Biochemist: Which surface of the target, ribosome-binding factor A from an unclassified Lentisphaerota bacterium, does this 88-residue minibinder cover?

The target sequence is MPAPDRMVRVNEILKREIADLLEKEKLMDGEYLVSVTGVSTSPNLRNAFVGISVLGGNEQIERDILRSLYKRRKELQRIIAHDLKLKYTPVLHFKTDRNIEAGDKVLQILKGLENDETHDS

The starting binder is NPLSKFYNDPEMARRAARFLVRNAAESGSPMSIRNAYRKMRKFAKKADRENLEAYIDALTELLRSSDPDVRYIASRLLEIAREELRRQ

Here is the predicted structure of the unmutated complex.
């Protein structure tokens, strides 16, 4: 299987397995919503970058969710390596849309999309 | 004030409906789909009428999506919300 196809398959499985973990660990039971927005796996399958989106939360809630995912990182890595029978266990890196959005917001506003920024604060 | 905006803020209800549908449709995870159903039931039971109608409006709008997975998930959540509206 070519490396790009393996990356897509890894991304899909990681997205599913992380979503399942969030549900099992009751990380989705709070007064907020959490989703995995995307997974980007390196071509050598040694690193995977996982985007997390939180609706109805704040910086503290986002940090708590990331901390909980970090505590489970080795467990997730074990599950994924086993399910995909990978030679190397990918290292998972979690980030939220707030961190990405802050940096990317400037770039996305300039990229030619309508400036349909959400309402003020 | 301690009440979640998912139950009494129509704008948040519309955002939550879109969030639930997108998460379930894009993840492909059976648990993400089940979580979307569970969350919709919780929100629908606790929402005031205005908020429940906001959920229904947003889900109805998503039935026009070009993505068949979005349409499918939206239709399932809409059934849940409409069932709760009938109970009120």
């Amino acid at each position: 299987m070519p490396a790009p196809d393996r990356m897509v398959r890894v991304n899909e499985i990681l997205k599913r397995e992380i979503a399942d973990l969030l549900e099992k660990e009751k990380l989705m039971d709070g007064e907020y919503l959490v989703s995995v927005t995307g997974v980007s796996t390196s071509p050598n399958l040694r690193n995977a970058f996982v985007g997390i989106s939180v609706l109805g939360g704040n910086e503290q809630i986002e940090r708590d969710i990331l901390r909980s995912l970090y505590k489970r990182r080795k467990e997730l890595q074990r599950i994924i390596a086993h399910d995909l029978k990978l030679k190397y266990t990918p290292v998972l890196h979690f980030k939220t849309d707030r961190n990405i959005e802050a940096g990317d917001k400037v770039l996305q506003i300039l990229k030619g999309l309508e400036n349909d920024e959400t309402h003020d604060s | 004030n301690p009440l979640s905006k998912f139950y009494n803020d129509p704008e948040m209800a519309r955002r939550a409906a879109r969030f639930l549908v997108r998460n379930a449709a894009e993840s492909g995870s059976p648990m993400s789909i089940r979580n979307a159903y569970r969350k919709m039931r919780k929100f629908a039971k606790k929402a005031d009428r205005e908020n429940l109608e906001a959920y229904i409006d947003a889900l109805t709008e998503l039935l026009r999506s070009s993505d068949p997975d979005v349409r499918y998930i939206a239709s399932r959540l809409l059934e849940i919300a409409r069932e709760e509206l009938r109970r009120q």

Structural biologist: It covers a charged helix, the loop that follows and neighboring strands bearing exposed leucines. All structures and binding effects here are model predictions, not experimental findings.

Biochemist: What comes of leucine in place of the binder's Phe6, with methionine in place of Glu26?

Structural biologist: The calculation strongly disfavors this mutant. Phe6, in a loop, lies against target Glu31, Tyr32, Leu33 and Leu55, while Glu26 only grazes target Lys15. Leucine may cover that patch less well, but the mutant cannot be placed reliably.

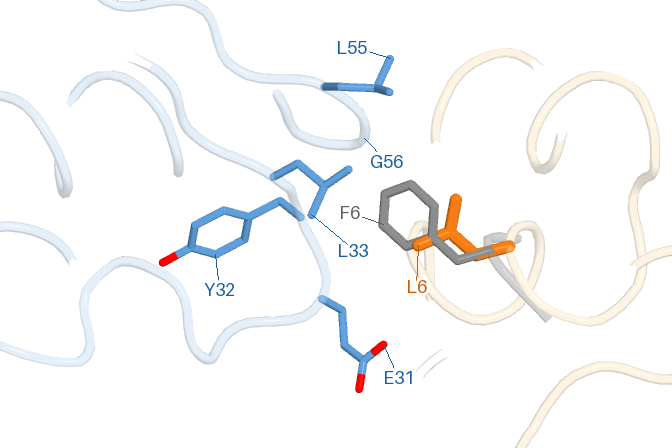
Leucine in place of Phe6, overlaid on the earlier pose near target Tyr32 and Leu55, with the old side chain gray, the new orange and target residues blue. Dashes in these pictures mark polar contacts in a single prediction; the text follows the consensus of the predictions, so the two can differ.

Biochemist: And tyrosine in place of Phe19, with serine in place of Asn23, in the first helix?

Structural biologist: Predicted affinity decreases. Phe19 spans target Leu33, Val34, Ser35, Ser53 and Leu55, and Asn23 meets Ser35. Burying tyrosine's hydroxyl could be costly, though the new pose is too uncertain to tell.

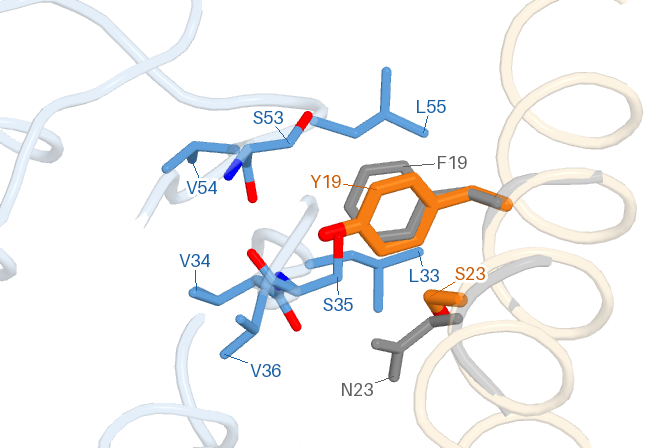
Tyrosine in place of Phe19 and serine in place of Asn23, overlaid on the earlier pose by target Leu33 and Ser35.

Biochemist: What about isoleucine in place of Ser27 and threonine in place of Ser29?

Structural biologist: They are predicted to strengthen binding, making this the best design so far. Ser27 has no steady partner, whereas isoleucine rests against target Lys15, Arg16 and Ala19, its backbone hydrogen-bonding to Arg16. Threonine keeps serine's hydrogen bond to target Asp20 and fits more closely against it. The added nonpolar contact probably helps.

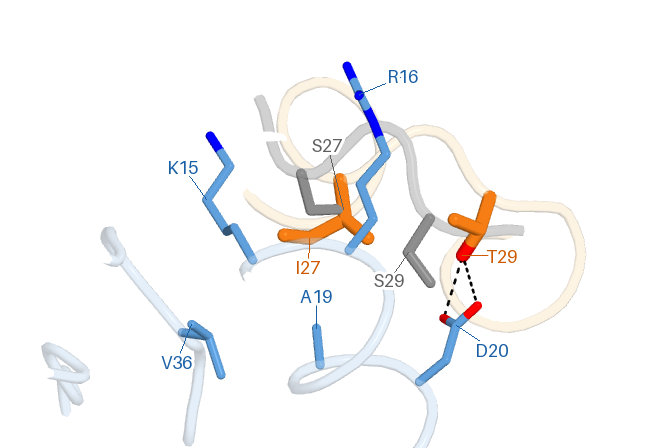
Isoleucine in place of Ser27 and threonine in place of Ser29, beside target Arg16, Ala19 and Asp20.

Biochemist: Building on that, asparagine in place of Arg15 and serine in place of Lys39?

Structural biologist: This scores far below the best design so far. Arg15 leans on target Leu55, and Lys39 forms a salt bridge with target Glu23. Shorter, neutral side chains may reach neither, but no dependable pose emerges.

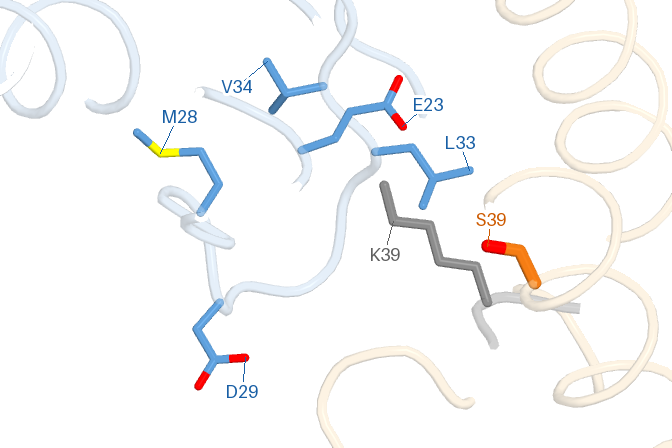
Serine in place of Lys39, near target Glu23 and Met28.

Biochemist: In the second helix, arginine in place of Met31 and asparagine in place of Arg38?

Structural biologist: The pair is expected to reduce affinity. Met31 lies along target Asp20, Glu23 and Lys24; arginine gains a salt bridge to Asp20 but leaves Lys24. Asn38 loses the bridge to target Asp29, and the new pairing apparently cannot offset these losses.

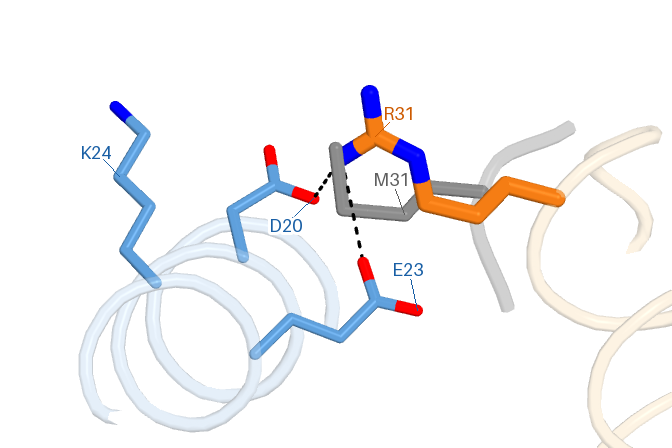
Arginine in place of Met31, beside target Asp20, Glu23 and Lys24.

Biochemist: How about lysine in place of Asn35 and alanine in place of Phe43?

Structural biologist: Predicted affinity decreases sharply. Asn35 touches target Glu23, and Phe43 covers target Leu33. Losing that ring is a plausible cause, although the mutant's position is unresolved.

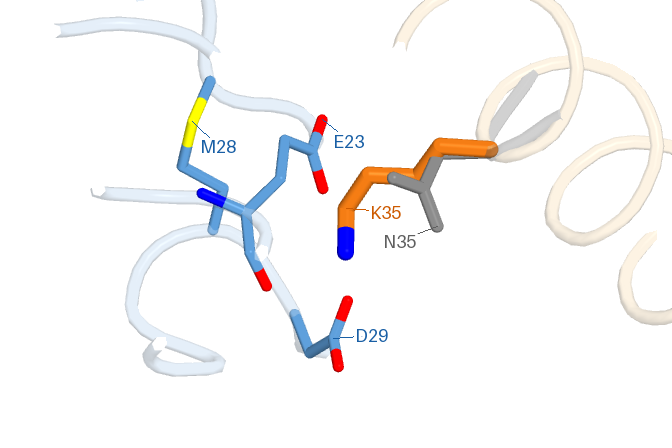
Lysine in place of Asn35, overlaid on the earlier pose near target Glu23.

Biochemist: Suppose arginine in place of Met31 comes with phenylalanine in place of Arg38?

Structural biologist: That mutant is heavily disfavored by the calculation. Arg31 again pairs with target Asp20, while Phe38 gives up target Asp29 and finds no stable partner. Only position 38 differs from the earlier Arg31 mutant, so a ring seems to suit this acidic neighborhood even less than asparagine.

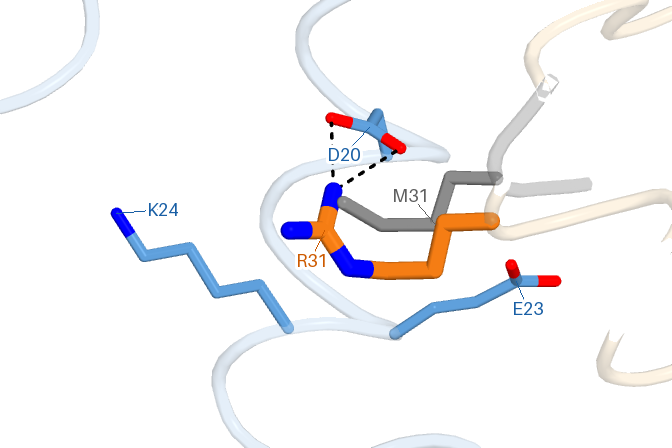
Arginine in place of Met31, with target Asp20, Glu23 and Lys24.

Biochemist: And serine in place of both Thr29 and Asn35?

Structural biologist: Predicted affinity is essentially unchanged, and neither is kept. Ser29 preserves the hydrogen bond to target Asp20, and Ser35 stays against target Glu23, adding a hydrogen bond. Threonine's methyl group looks dispensable here.

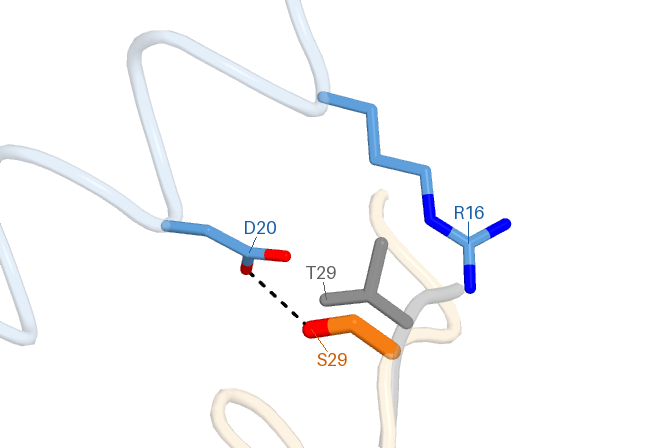
Serine in place of Thr29, near target Arg16 and Asp20.

Biochemist: Phenylalanine in place of Met12, with alanine in place of Ser32?

Structural biologist: This scores about level with the best design so far, which stands. The ring retains methionine's contact with target Leu55 and extends to Gly56, without evident benefit. Either residue at binder position 32 merely brushes target Asp20.

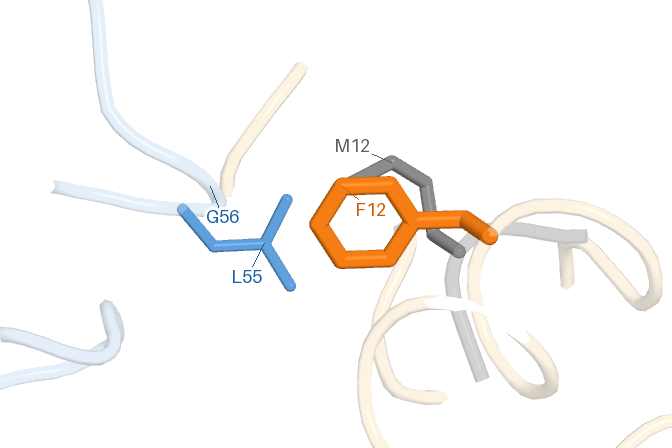
Phenylalanine in place of Met12, by target Leu55 and Gly56.

Biochemist: What follows from threonine in place of Asn8 and aspartate in place of Asn23?

Structural biologist: The calculation favors them, and both carry forward. Position 8 has no lasting contact either way, and Asp23 meets target Ser35 as asparagine does, so direct contacts don't explain it. Elsewhere, binder Tyr7 and Lys42 gain polar links to target Glu31, while binder Arg38 loses its salt bridge.

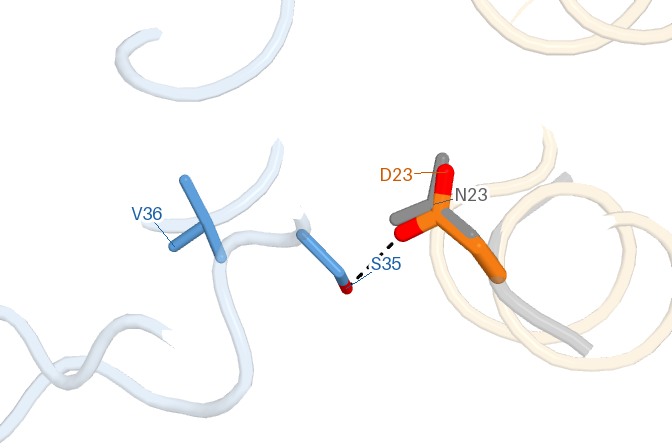
Aspartate in place of Asn23, next to target Ser35 and Val36.

Biochemist: Then methionine in place of Phe19 and tyrosine in place of Phe43?

Structural biologist: They are predicted to weaken binding greatly. Met19 keeps most of the ring's partners but loses target Val34, and Tyr43 only skims the target's Leu33, which Phe43 covers. This hydrophobic patch seems to prefer plain aromatic rings, though either substitution could dominate.

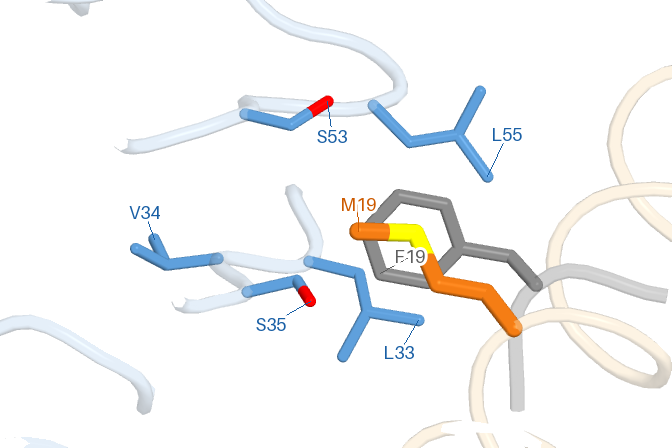
Methionine in place of Phe19, against target Leu33, Ser35 and Leu55.

Biochemist: Alanine in place of Met12, and threonine in place of Asn35?

Structural biologist: Predicted affinity decreases. Thr35 retains the hydrogen bond that Asn35 now makes to target Glu23, but alanine falls short of target Leu55. Since phenylalanine is tolerated at position 12, lost hydrophobic reach is the likelier cause.

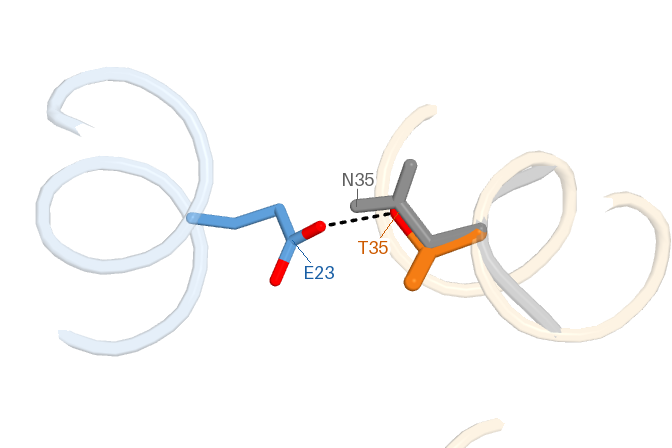
Threonine in place of Asn35 near target Glu23, with the old binder overlaid on the new pose.

Biochemist: What if serine returns in place of both Ile27 and Thr29?

Structural biologist: The mutant scores below the best design so far. Both positions lose their hold on the target helix, from Lys15 to Asp20. Ser29 is tolerated when Ile27 is present, which suggests that isoleucine anchors this segment.

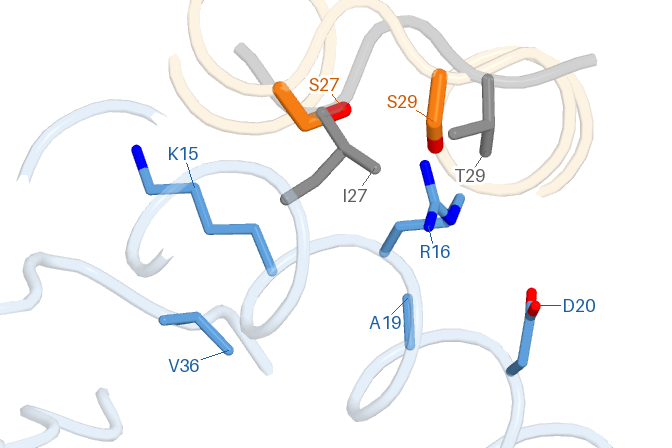
Serine in place of Ile27 and Thr29, near target Arg16, Ala19 and Asp20.

Biochemist: And glycine in place of Asn35, with arginine in place of Lys42?

Structural biologist: These are expected to enhance affinity, and both join the best design so far. The local contacts don't explain it: Gly35 gives up the hydrogen bond to target Glu23, and Arg42 lacks lysine's salt bridge to target Glu31. The gain may be indirect, as binder Arg38 regains target Asp29, and binder Phe6 and Tyr7 add contacts.

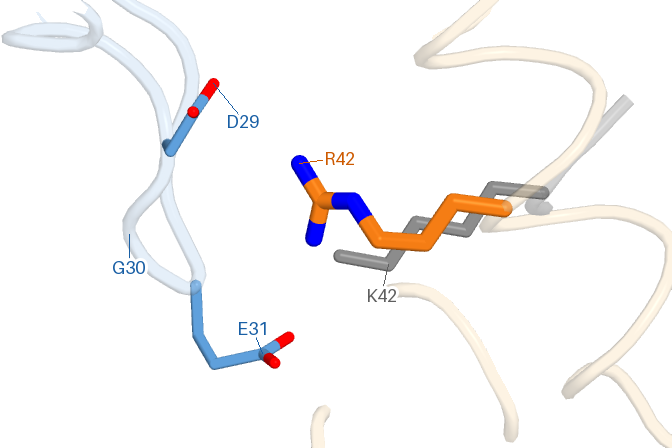
Arginine in place of Lys42, beside target Asp29, Gly30 and Glu31.

Biochemist: On that background, histidine in place of Asn1 and leucine in place of Phe6?

Structural biologist: The calculation disfavors the combination. His1 loses a marginal contact with target Glu31. Leu6 still meets target Tyr32, Leu55 and Gly56 but misses Glu31 and Leu33, so it may be too small.

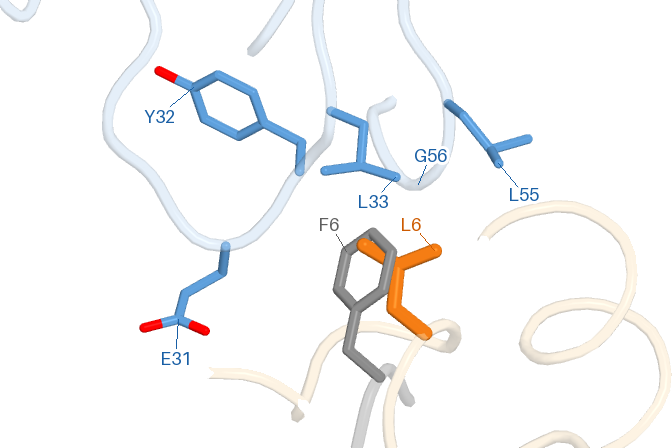
Leucine in place of Phe6, among target Tyr32, Leu33 and Leu55.

Biochemist: What about leucine in place of Phe6 with histidine in place of Met31?

Structural biologist: This is expected to reduce affinity substantially. Leu6 sheds the same contacts, while His31 keeps methionine's partners and adds a hydrogen bond to target Asp20. The steeper drop hints that histidine fits poorly, though the contacts don't show why.

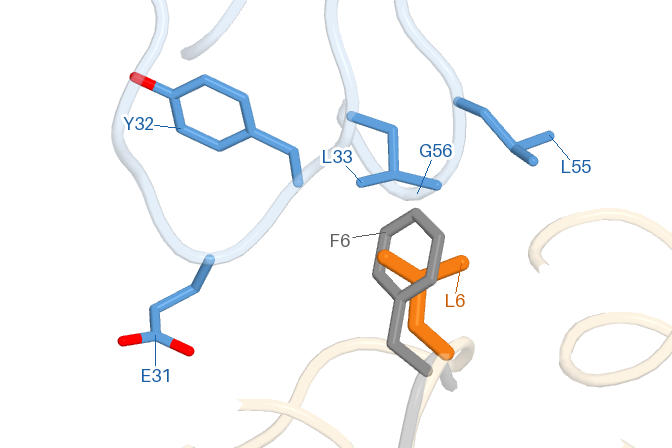
Leucine in place of Phe6 near target Leu33 and Leu55, with the old binder overlaid on the new pose.

Biochemist: And leucine in place of Lys39, with arginine in place of Lys46?

Structural biologist: Predicted affinity decreases steeply. Lys39 pairs its charge with target Glu23 and lays its carbon chain against target Met28 and Leu33; leucine loses the bridge and hardly reaches the others. Arg46 forfeits only a faint touch on target Glu31, so position 39 probably matters more.

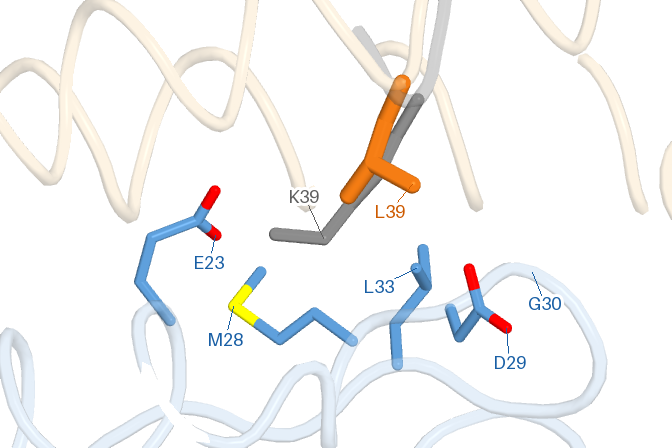
Leucine in place of Lys39, near target Glu23, Met28 and Leu33.

Biochemist: Which design comes out best overall?

Structural biologist: The one carrying Thr8, Asp23, Ile27, Thr29, Gly35 and Arg42. It scores far above the start, with a confidently predicted interface.

Its sequence is NPLSKFYTDPEMARRAARFLVRDAAEIGTPMSIRGAYRKMRRFAKKADRENLEAYIDALTELLRSSDPDVRYIASRLLEIAREELRRQ

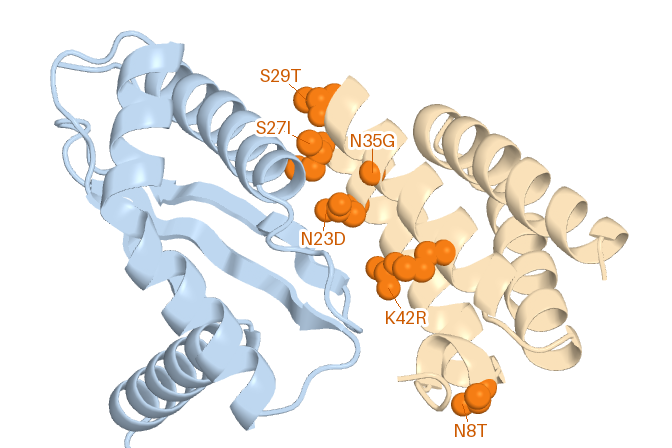
The final complex, with the target pale blue, the binder pale orange and side chains differing from the start as orange spheres.

Biochemist: So what does this target want from a binder?

Structural biologist: The predictions favor hydrophobic cover over target Leu33 and Leu55, from phenylalanines at binder positions 6, 19 and 43 and a sizable nonpolar residue at 12. Against the target helix, they favor isoleucine at 27, a small hydroxyl side chain at 29 for target Asp20, and methionine at 31. Long, positive side chains at 38 and 39 suit target Glu23 and Asp29.

Because substitutions come in pairs, individual credit remains an inference. Still, the calculations argue against shrinking the hydrophobic anchors, adding hydroxyls to the rings at 19 and 43, removing the charges at 38 and 39, or trading Met31 for a polar residue just to gain a bond.